# Substitutions in a nanobody designed against BofL

The target is BofL, from Caudoviricetes.

Target sequence: MRLYQAEHDNCEQYEDNYSYRENKVYTNKDNLIKRIKEEGYEEKRSGYLQDGYIYYHKDNIEDVPLFKEDMIIIHELEIVKENT

Starting nanobody, numbered sequentially along the chain: QVQLVETGGGLVQPGGSLRLSCTASGFIYNIRKMRWVRQAPGKGLEWLSGINLIIDRKTYADSVKGRFTISRDNAKNTLYLQMNSLQPDDTAVYFCAAQAAPDTGTPPPGRQKAYWGQGTQVTVSS

Backbone model:
């Protein structure tokens, strides 16, 4: 079974930078993407990372400490079956 | 683990130029950001420049803006710092640092682990 998790990064450099992963995971990637877009993020493609990495970007965020800007990357997680 | 190795330091006269290199090796696939930091004799660390590898954004401290240029060769996993118009106050050990993505499946950890090189000496003197 494949699970999907959002990683957030505030796009700051050095001492002001903050990153985290959401505690929630999704079994349906499209539902996670839909939620992200409904929250005002724009889908973009990275030119630096291998394989043209997709990320989601939101700018001009107000009233959130450290997060005037946010970037989301979706990670695919794999469940390891240990009792086979 | 990620290893960073800086090269290109040395002695240069005032007004001169140097290009520093930082080559990354190991498990580099999670590296999101890279930066240059320096430490002058008897002083603390000073952040100079950074690059966000996801959004292709370069930033500079005011003290070096217009004189220093950060760049990266993705094929070589090498970060560069082009330093022009060097002055005696630029004398320092220059460090490359890299920041990885947060760990999978954990609660938000705050700041992420940074990897540091051993540094390269730059000396600007007549």

All structures and binding outcomes here are computed predictions, and none has been measured in an experiment.

## Candidate 1: Pro102Gly

With Pro102Gly in CDR3, the nanobody is predicted to bind worse than the starting design, which is kept. Pro102 rests against the target's Glu7, Ser19 and Tyr20, and its backbone hydrogen-bonds to Arg21. The glycine variant cannot be placed reliably on the target. Removing the ring probably costs both contact surface and loop rigidity.

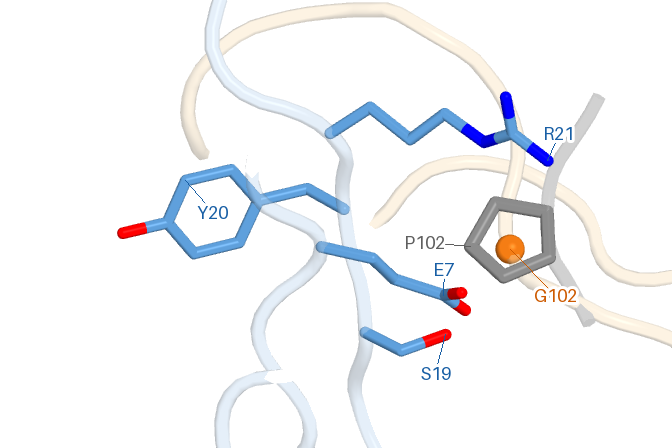
Pro102Gly, with the old side chain in gray, the new residue in orange, and target residues Glu7, Ser19, Tyr20 and Arg21 in blue. Dashes in these pictures mark polar contacts in a single prediction; the text goes by what most predictions agree on, which may be fewer bonds.

## Candidate 2: Thr104Pro

Thr104Pro, also in CDR3, comes out ahead in the prediction and is carried forward. Threonine only grazes the target's Gln5, Arg21 and Leu77, whereas proline lies against Arg21 and makes a backbone hydrogen bond to Gln5. Its ring may hold the loop in a shape that suits these strands. Elsewhere, the binder's Tyr29, Ile31 and Thr59 gain contacts, while Lys33 loses a hydrogen bond to the backbone of target Glu12.

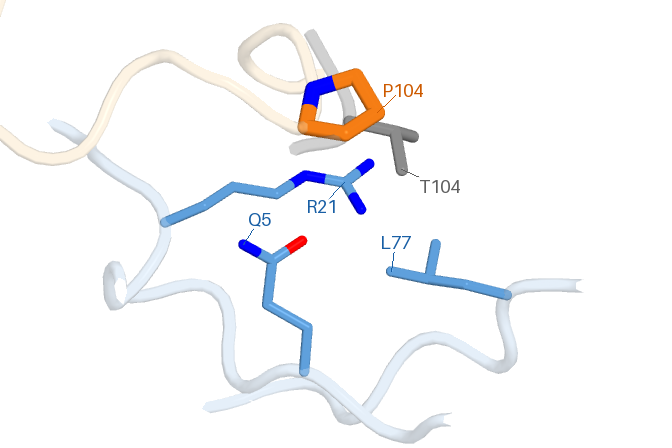
Thr104Pro beside target residues Gln5, Arg21 and Leu77.

## Candidate 3: Ile54Phe

The CDR2 substitution Ile54Phe is predicted to bind far worse than the best design so far and is dropped. Ile54 nestles among the target's Tyr48, Tyr53, Tyr55, Met71 and Ile73, with a backbone hydrogen bond to Ser46. Phenylalanine yields no dependable model of the complex. Although it is also hydrophobic, its long, flat ring probably cannot fit where the branched isoleucine does.

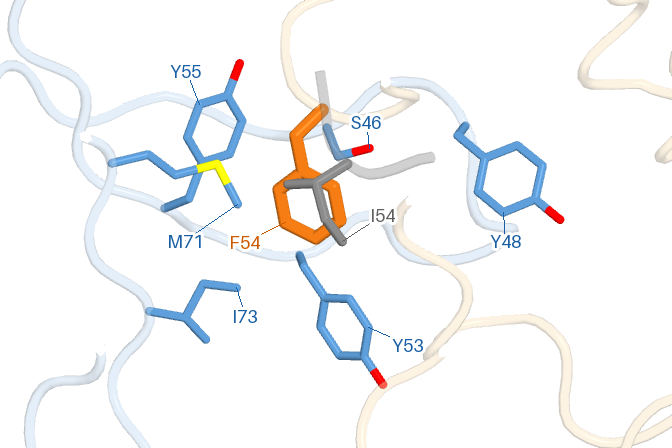
Ile54Phe among target residues Ser46, Tyr48, Tyr53, Tyr55, Met71 and Ile73.

## Candidate 4: Ala101Tyr

Ala101Tyr in CDR3 falls far behind in the prediction, so alanine stays. Its methyl group only brushes the target's Glu7, yet with tyrosine the nanobody's placement becomes uncertain. A light contact need not mean spare room, and the large ring may crowd the target or distort the loop.

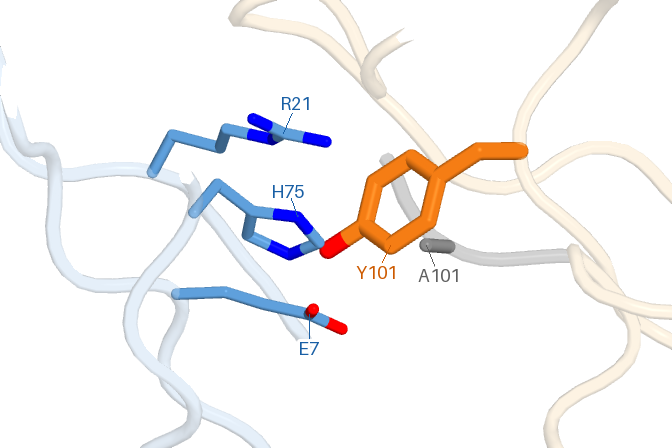
Ala101Tyr laid onto the earlier design's pose, with target residues Glu7, Arg21 and His75.

## Candidate 5: Gly110Arg

Gly110Arg in CDR3 leaves predicted binding about the same and is not adopted. Gly110 shares a backbone-to-backbone hydrogen bond with the target's Ser19, while arginine finds no lasting partner. The added charge appears to offer little, and the contacts do not explain why losing the bond is tolerated.

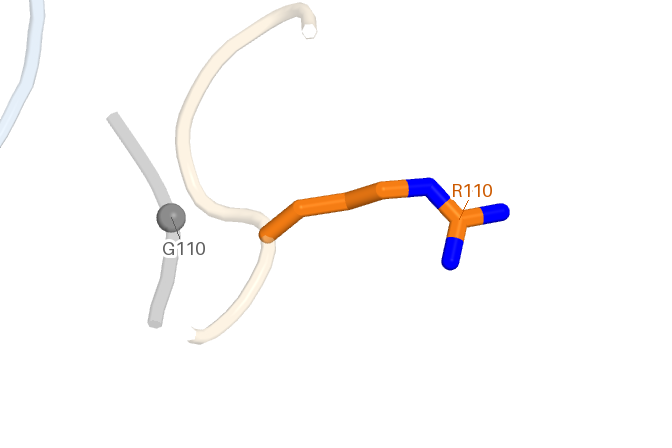
Gly110Arg, with the old binder laid onto the new pose.

## Candidate 6: Lys33Arg and Gly110Arg

Combining Lys33Arg in CDR1 with Gly110Arg in CDR3 gives a candidate predicted to bind worse, and neither is kept. Arg33 preserves the salt bridge to the target's Asp9 but trades a hydrogen bond to Asn17 for one to the Glu12 backbone. Arg110 loses the backbone bond to target Ser19, and the binder's Arg32 and Ile54 no longer rest against target Ile73. Because Gly110Arg alone is about neutral, suspicion falls on the bulkier head group of Arg33, or on the combination.

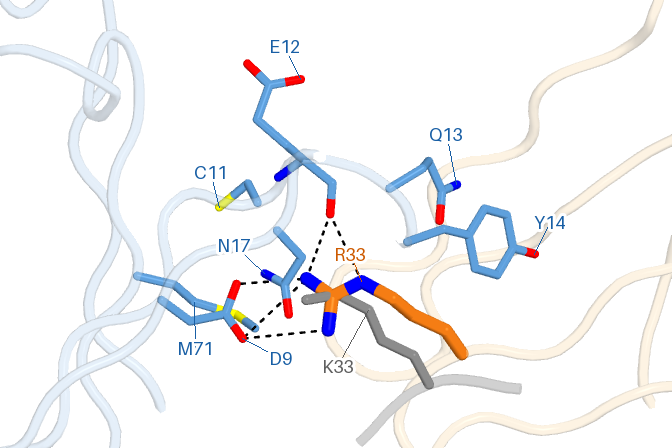
Lys33Arg with nearby target residues, including Asp9, Glu12 and Asn17.

## Candidate 7: Arg35Tyr and Gly110Met

Arg35Tyr in CDR1 and Gly110Met in CDR3 together come out ahead in the prediction, joining Pro104 in the best design so far. Like arginine, Tyr35 lies against the target's Tyr14, where an aromatic partner may fit more snugly. Met110 retains glycine's backbone bond to target Ser19. Its neighbors Pro109 and Arg111 gain packing against the target's Phe67 and Glu15, respectively. Neither substitution is tested alone, so the credit belongs to the pair.

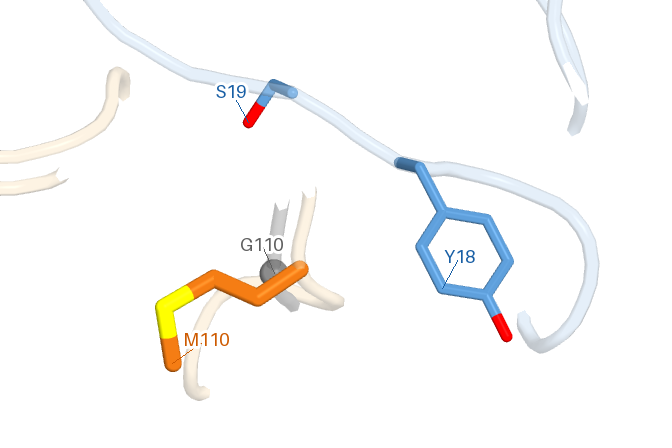
Gly110Met beside target residues Tyr18 and Ser19.

## Candidate 8: Arg111Gly

With Arg111Gly in CDR3, the nanobody is predicted to bind worse, so arginine remains. Arg111 lies along the target's Glu15 and hydrogen-bonds to its backbone and to Tyr18. Glycine holds no persistent contact, and the binder's Pro109 also loses its packing against target Tyr20 and Phe67. A long, positive side chain plausibly anchors this stretch of CDR3 to the acidic target loop.

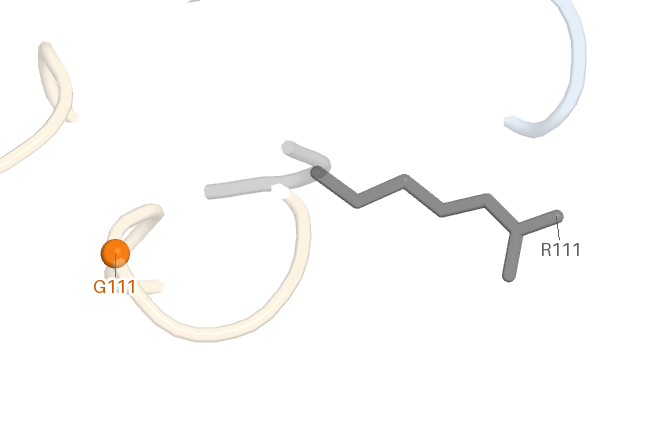
Arg111Gly, with the old binder superimposed on the new pose.

## Candidate 9: Asn52Asp

Asn52Asp in CDR2 comes out behind in the prediction and is set aside. Asn52 has only faint contact with the target's Cys11 and Gln13. Aspartate has nearly the same shape but brings a negative charge close to target Asp9, making repulsion the likely cause.

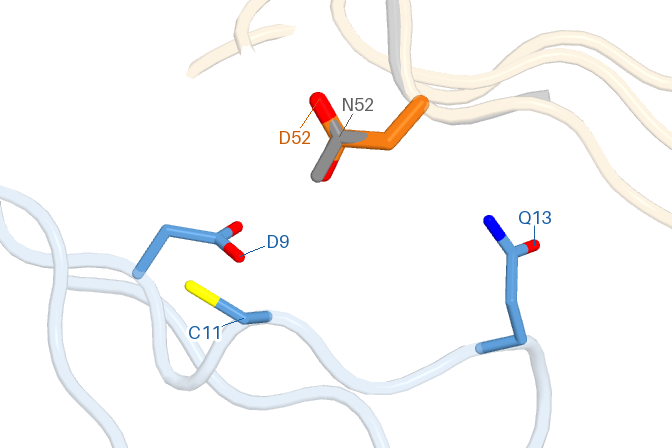
Asn52Asp near target residues Asp9, Cys11 and Gln13.

## Candidate 10: Gly50Ala

Gly50Ala in CDR2 is predicted to bind far worse, and glycine is retained. Gly50 just reaches the target's Gln13, and adding a methyl group leaves no trustworthy bound arrangement. Since Gln13 also lies against the binder's Trp47 and Thr59, the absence of a side chain at position 50 may give it the room it needs.

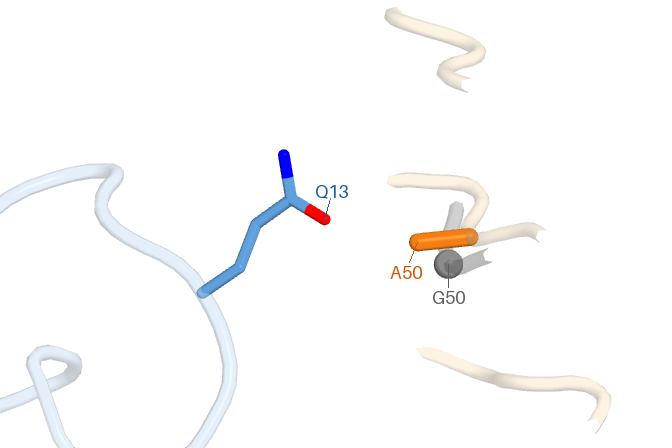
Gly50Ala beside target residue Gln13.

## Candidate 11: Gln99Tyr

The CDR3 substitution Gln99Tyr lands far behind in the prediction and is discarded. Glutamine lightly contacts the target's Tyr14 and Asn17, while tyrosine skims only Tyr14. Farther away, the binder's Ile54 shifts from target Tyr48 to Leu49, and Pro109 loses its packing against target Tyr20. The ring may alter how the whole nanobody sits, though these changes do not fully explain so large a setback.

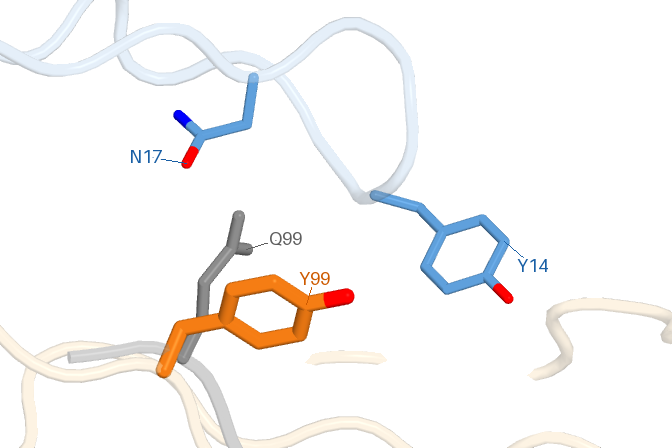
Gln99Tyr with target residues Tyr14 and Asn17.

## Candidate 12: Thr106Leu

Thr106Leu in CDR3 is predicted to bind far worse than the best design so far, which stands. Thr106 makes only marginal contact with the target's Tyr20 and Arg21, but the leucine variant has no reliable placement. Threonine's small, polar, beta-branched side chain may support the loop's shape, something its target contacts cannot establish.

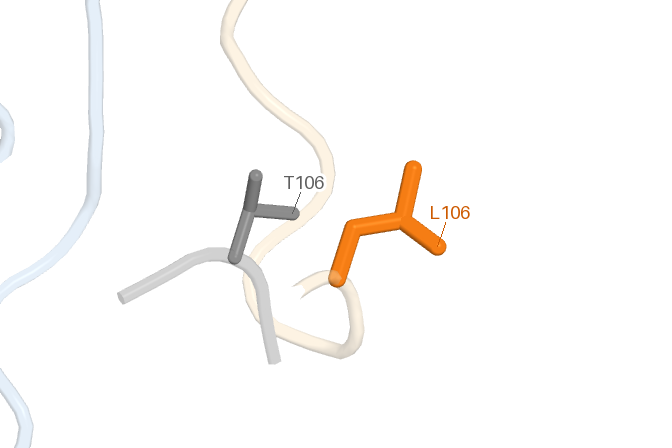
Thr106Leu laid onto the earlier design's pose.

## Candidate 13: Pro102Gly and Pro104Ser

Together, Pro102Gly and Pro104Ser in CDR3 come out far behind in the prediction, so both prolines stay. Between them, the prolines cover the target's Glu7, Ser19, Tyr20 and Arg21 and make backbone hydrogen bonds to Arg21 and Gln5. Their replacements merely brush Arg21. The serine's share of the loss is unknown, but the result agrees with candidates 1 and 2 in suggesting that a stiff loop suits this surface.

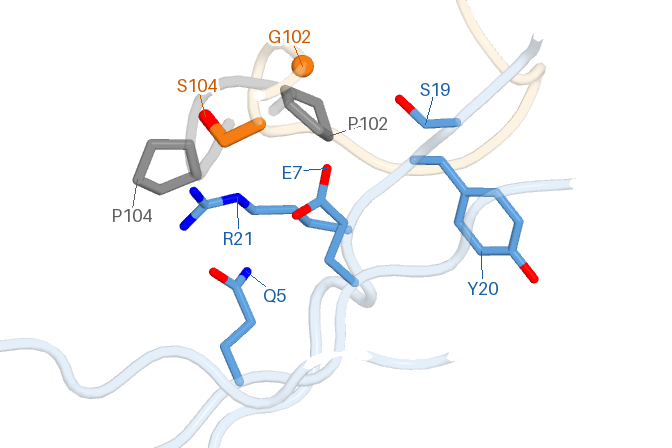
Pro102Gly and Pro104Ser with target residues Gln5, Glu7, Ser19, Tyr20 and Arg21.

## Candidate 14: Arg57Lys

The candidate carrying Arg57Lys in CDR2 is predicted to bind worse and is not kept. Both side chains form a salt bridge with the target's Glu69, so charge alone does not explain the difference. Arginine's longer reach and broad guanidinium group may give better geometry. Other contacts shift both ways: the binder's Ile28 and Tyr35 gain interactions, while Lys33 loses its hydrogen bond to target Asn17.

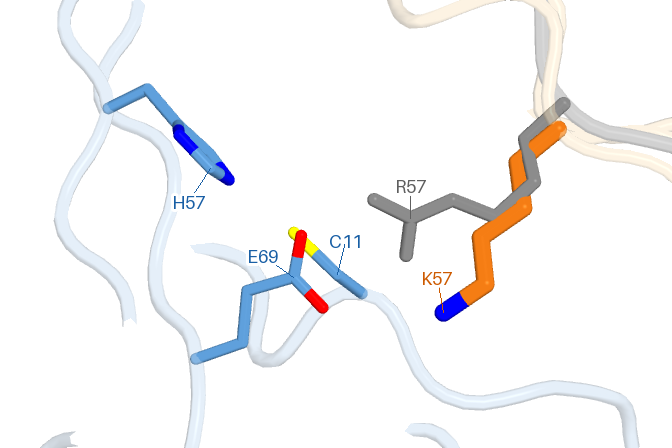
Arg57Lys near target residues Cys11, His57 and Glu69.

## Candidate 15: Ala101Ser

Ala101Ser in CDR3 comes out behind in the prediction, leaving alanine in place. Serine turns a slight contact with the target's Glu7 into a hydrogen bond, but the binder's Arg32 loses its salt bridge to that same glutamate, and Pro102 loses packing against target Arg21. The hydroxyl may compete with a more valuable interaction. Taken with Ala101Tyr, this suggests a position suited to a small, nonpolar residue.

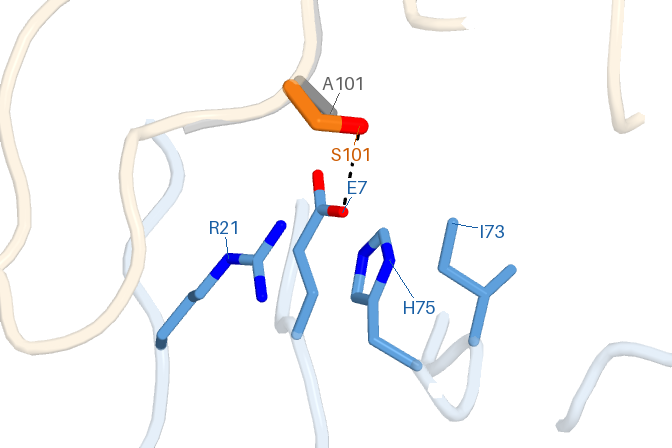
Ala101Ser among target residues Glu7, Arg21, Ile73 and His75.

## Candidate 16: Pro108Thr

With Pro108Thr in CDR3, the nanobody is predicted to bind better and becomes the best design so far. Proline grazes the target's Tyr20, and threonine touches Ser19 and Tyr20 just as lightly. In CDR1, the binder's Ile28 gains packing against target Leu49. The local contacts do not explain the gain, although a freer backbone here might let the nanobody settle differently.

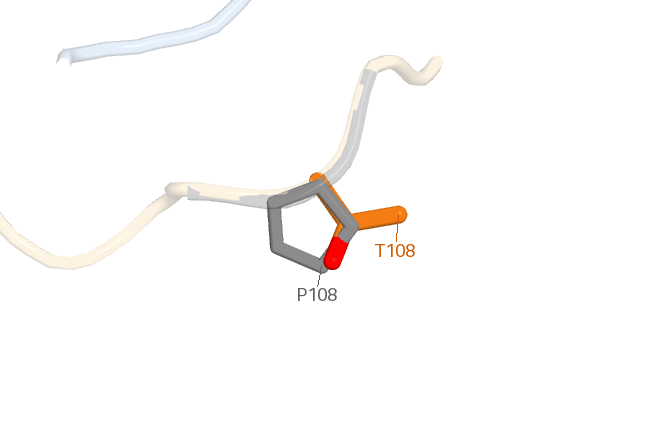
Close-up of Pro108Thr.

## Candidate 17: Ile28Arg and Tyr29Trp

Ile28Arg and Tyr29Trp, both in CDR1, come out about level in the prediction and are not carried forward. Arg28 keeps the backbone hydrogen bond to the target's Tyr48 but gives up packing against Leu49. Tyr29 rests on target Leu49 and bonds through its backbone to Tyr53, whereas tryptophan only skims both. A new contact between the binder's Arg72 and target Tyr48 may offset these losses.

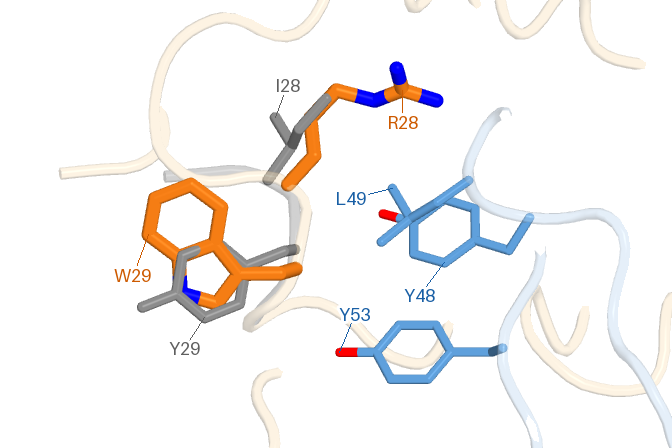
Ile28Arg and Tyr29Trp beside target residues Tyr48, Leu49 and Tyr53.

## The final design

The best design overall is candidate 16, which carries Arg35Tyr, Thr104Pro, Pro108Thr and Gly110Met. It is predicted to bind far better than the starting design, and its interface is modelled with confidence.

Final sequence: QVQLVETGGGLVQPGGSLRLSCTASGFIYNIRKMYWVRQAPGKGLEWLSGINLIIDRKTYADSVKGRFTISRDNAKNTLYLQMNSLQPDDTAVYFCAAQAAPDPGTPTPMRQKAYWGQGTQVTVSS

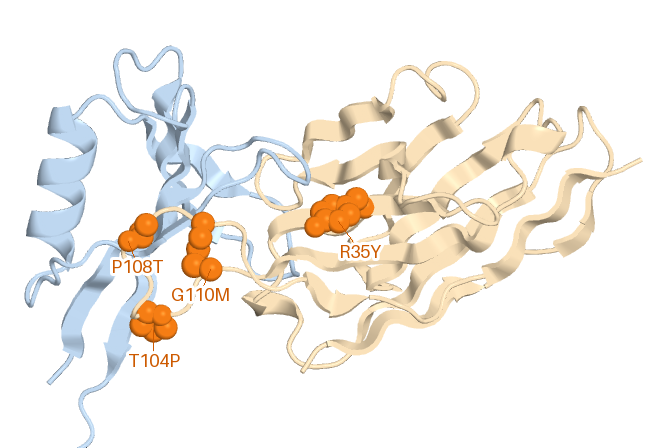
The final complex, with the target in pale blue, the binder in pale orange, and side chains that differ from the start as orange spheres.

## What BofL wants from a binder

The predictions favor closely fitted hydrophobic contacts. In CDR2, Ile54 sits among the target's Tyr48, Tyr53, Tyr55, Met71 and Ile73, flanked by the aliphatic Leu53 and Ile55. The binder's Tyr35, Val37 and Trp47 gather around target Tyr14.

They also favor positive side chains opposite the target's acids. The binder's Arg32, Lys33, Arg57 and Arg111 pair with Glu7, Asp9, Glu69 and Glu15, respectively. Shape appears to matter alongside charge, with arginine preferred at 57 and probably lysine at 33.

In CDR3, the favored design has prolines at 102 and 104 against target Arg21, and threonines at 106 and 108. Met110, favored as a pair with Tyr35, bonds through its backbone to target Ser19.

The predictions argue against extra bulk at binder positions 50, 54, 99, 101 and 106, a negative charge at 52, and a hydroxyl at 101. Several of these positions make only slight contact with BofL, yet the favored design keeps them as Gly50, Asn52, Gln99 and Ala101.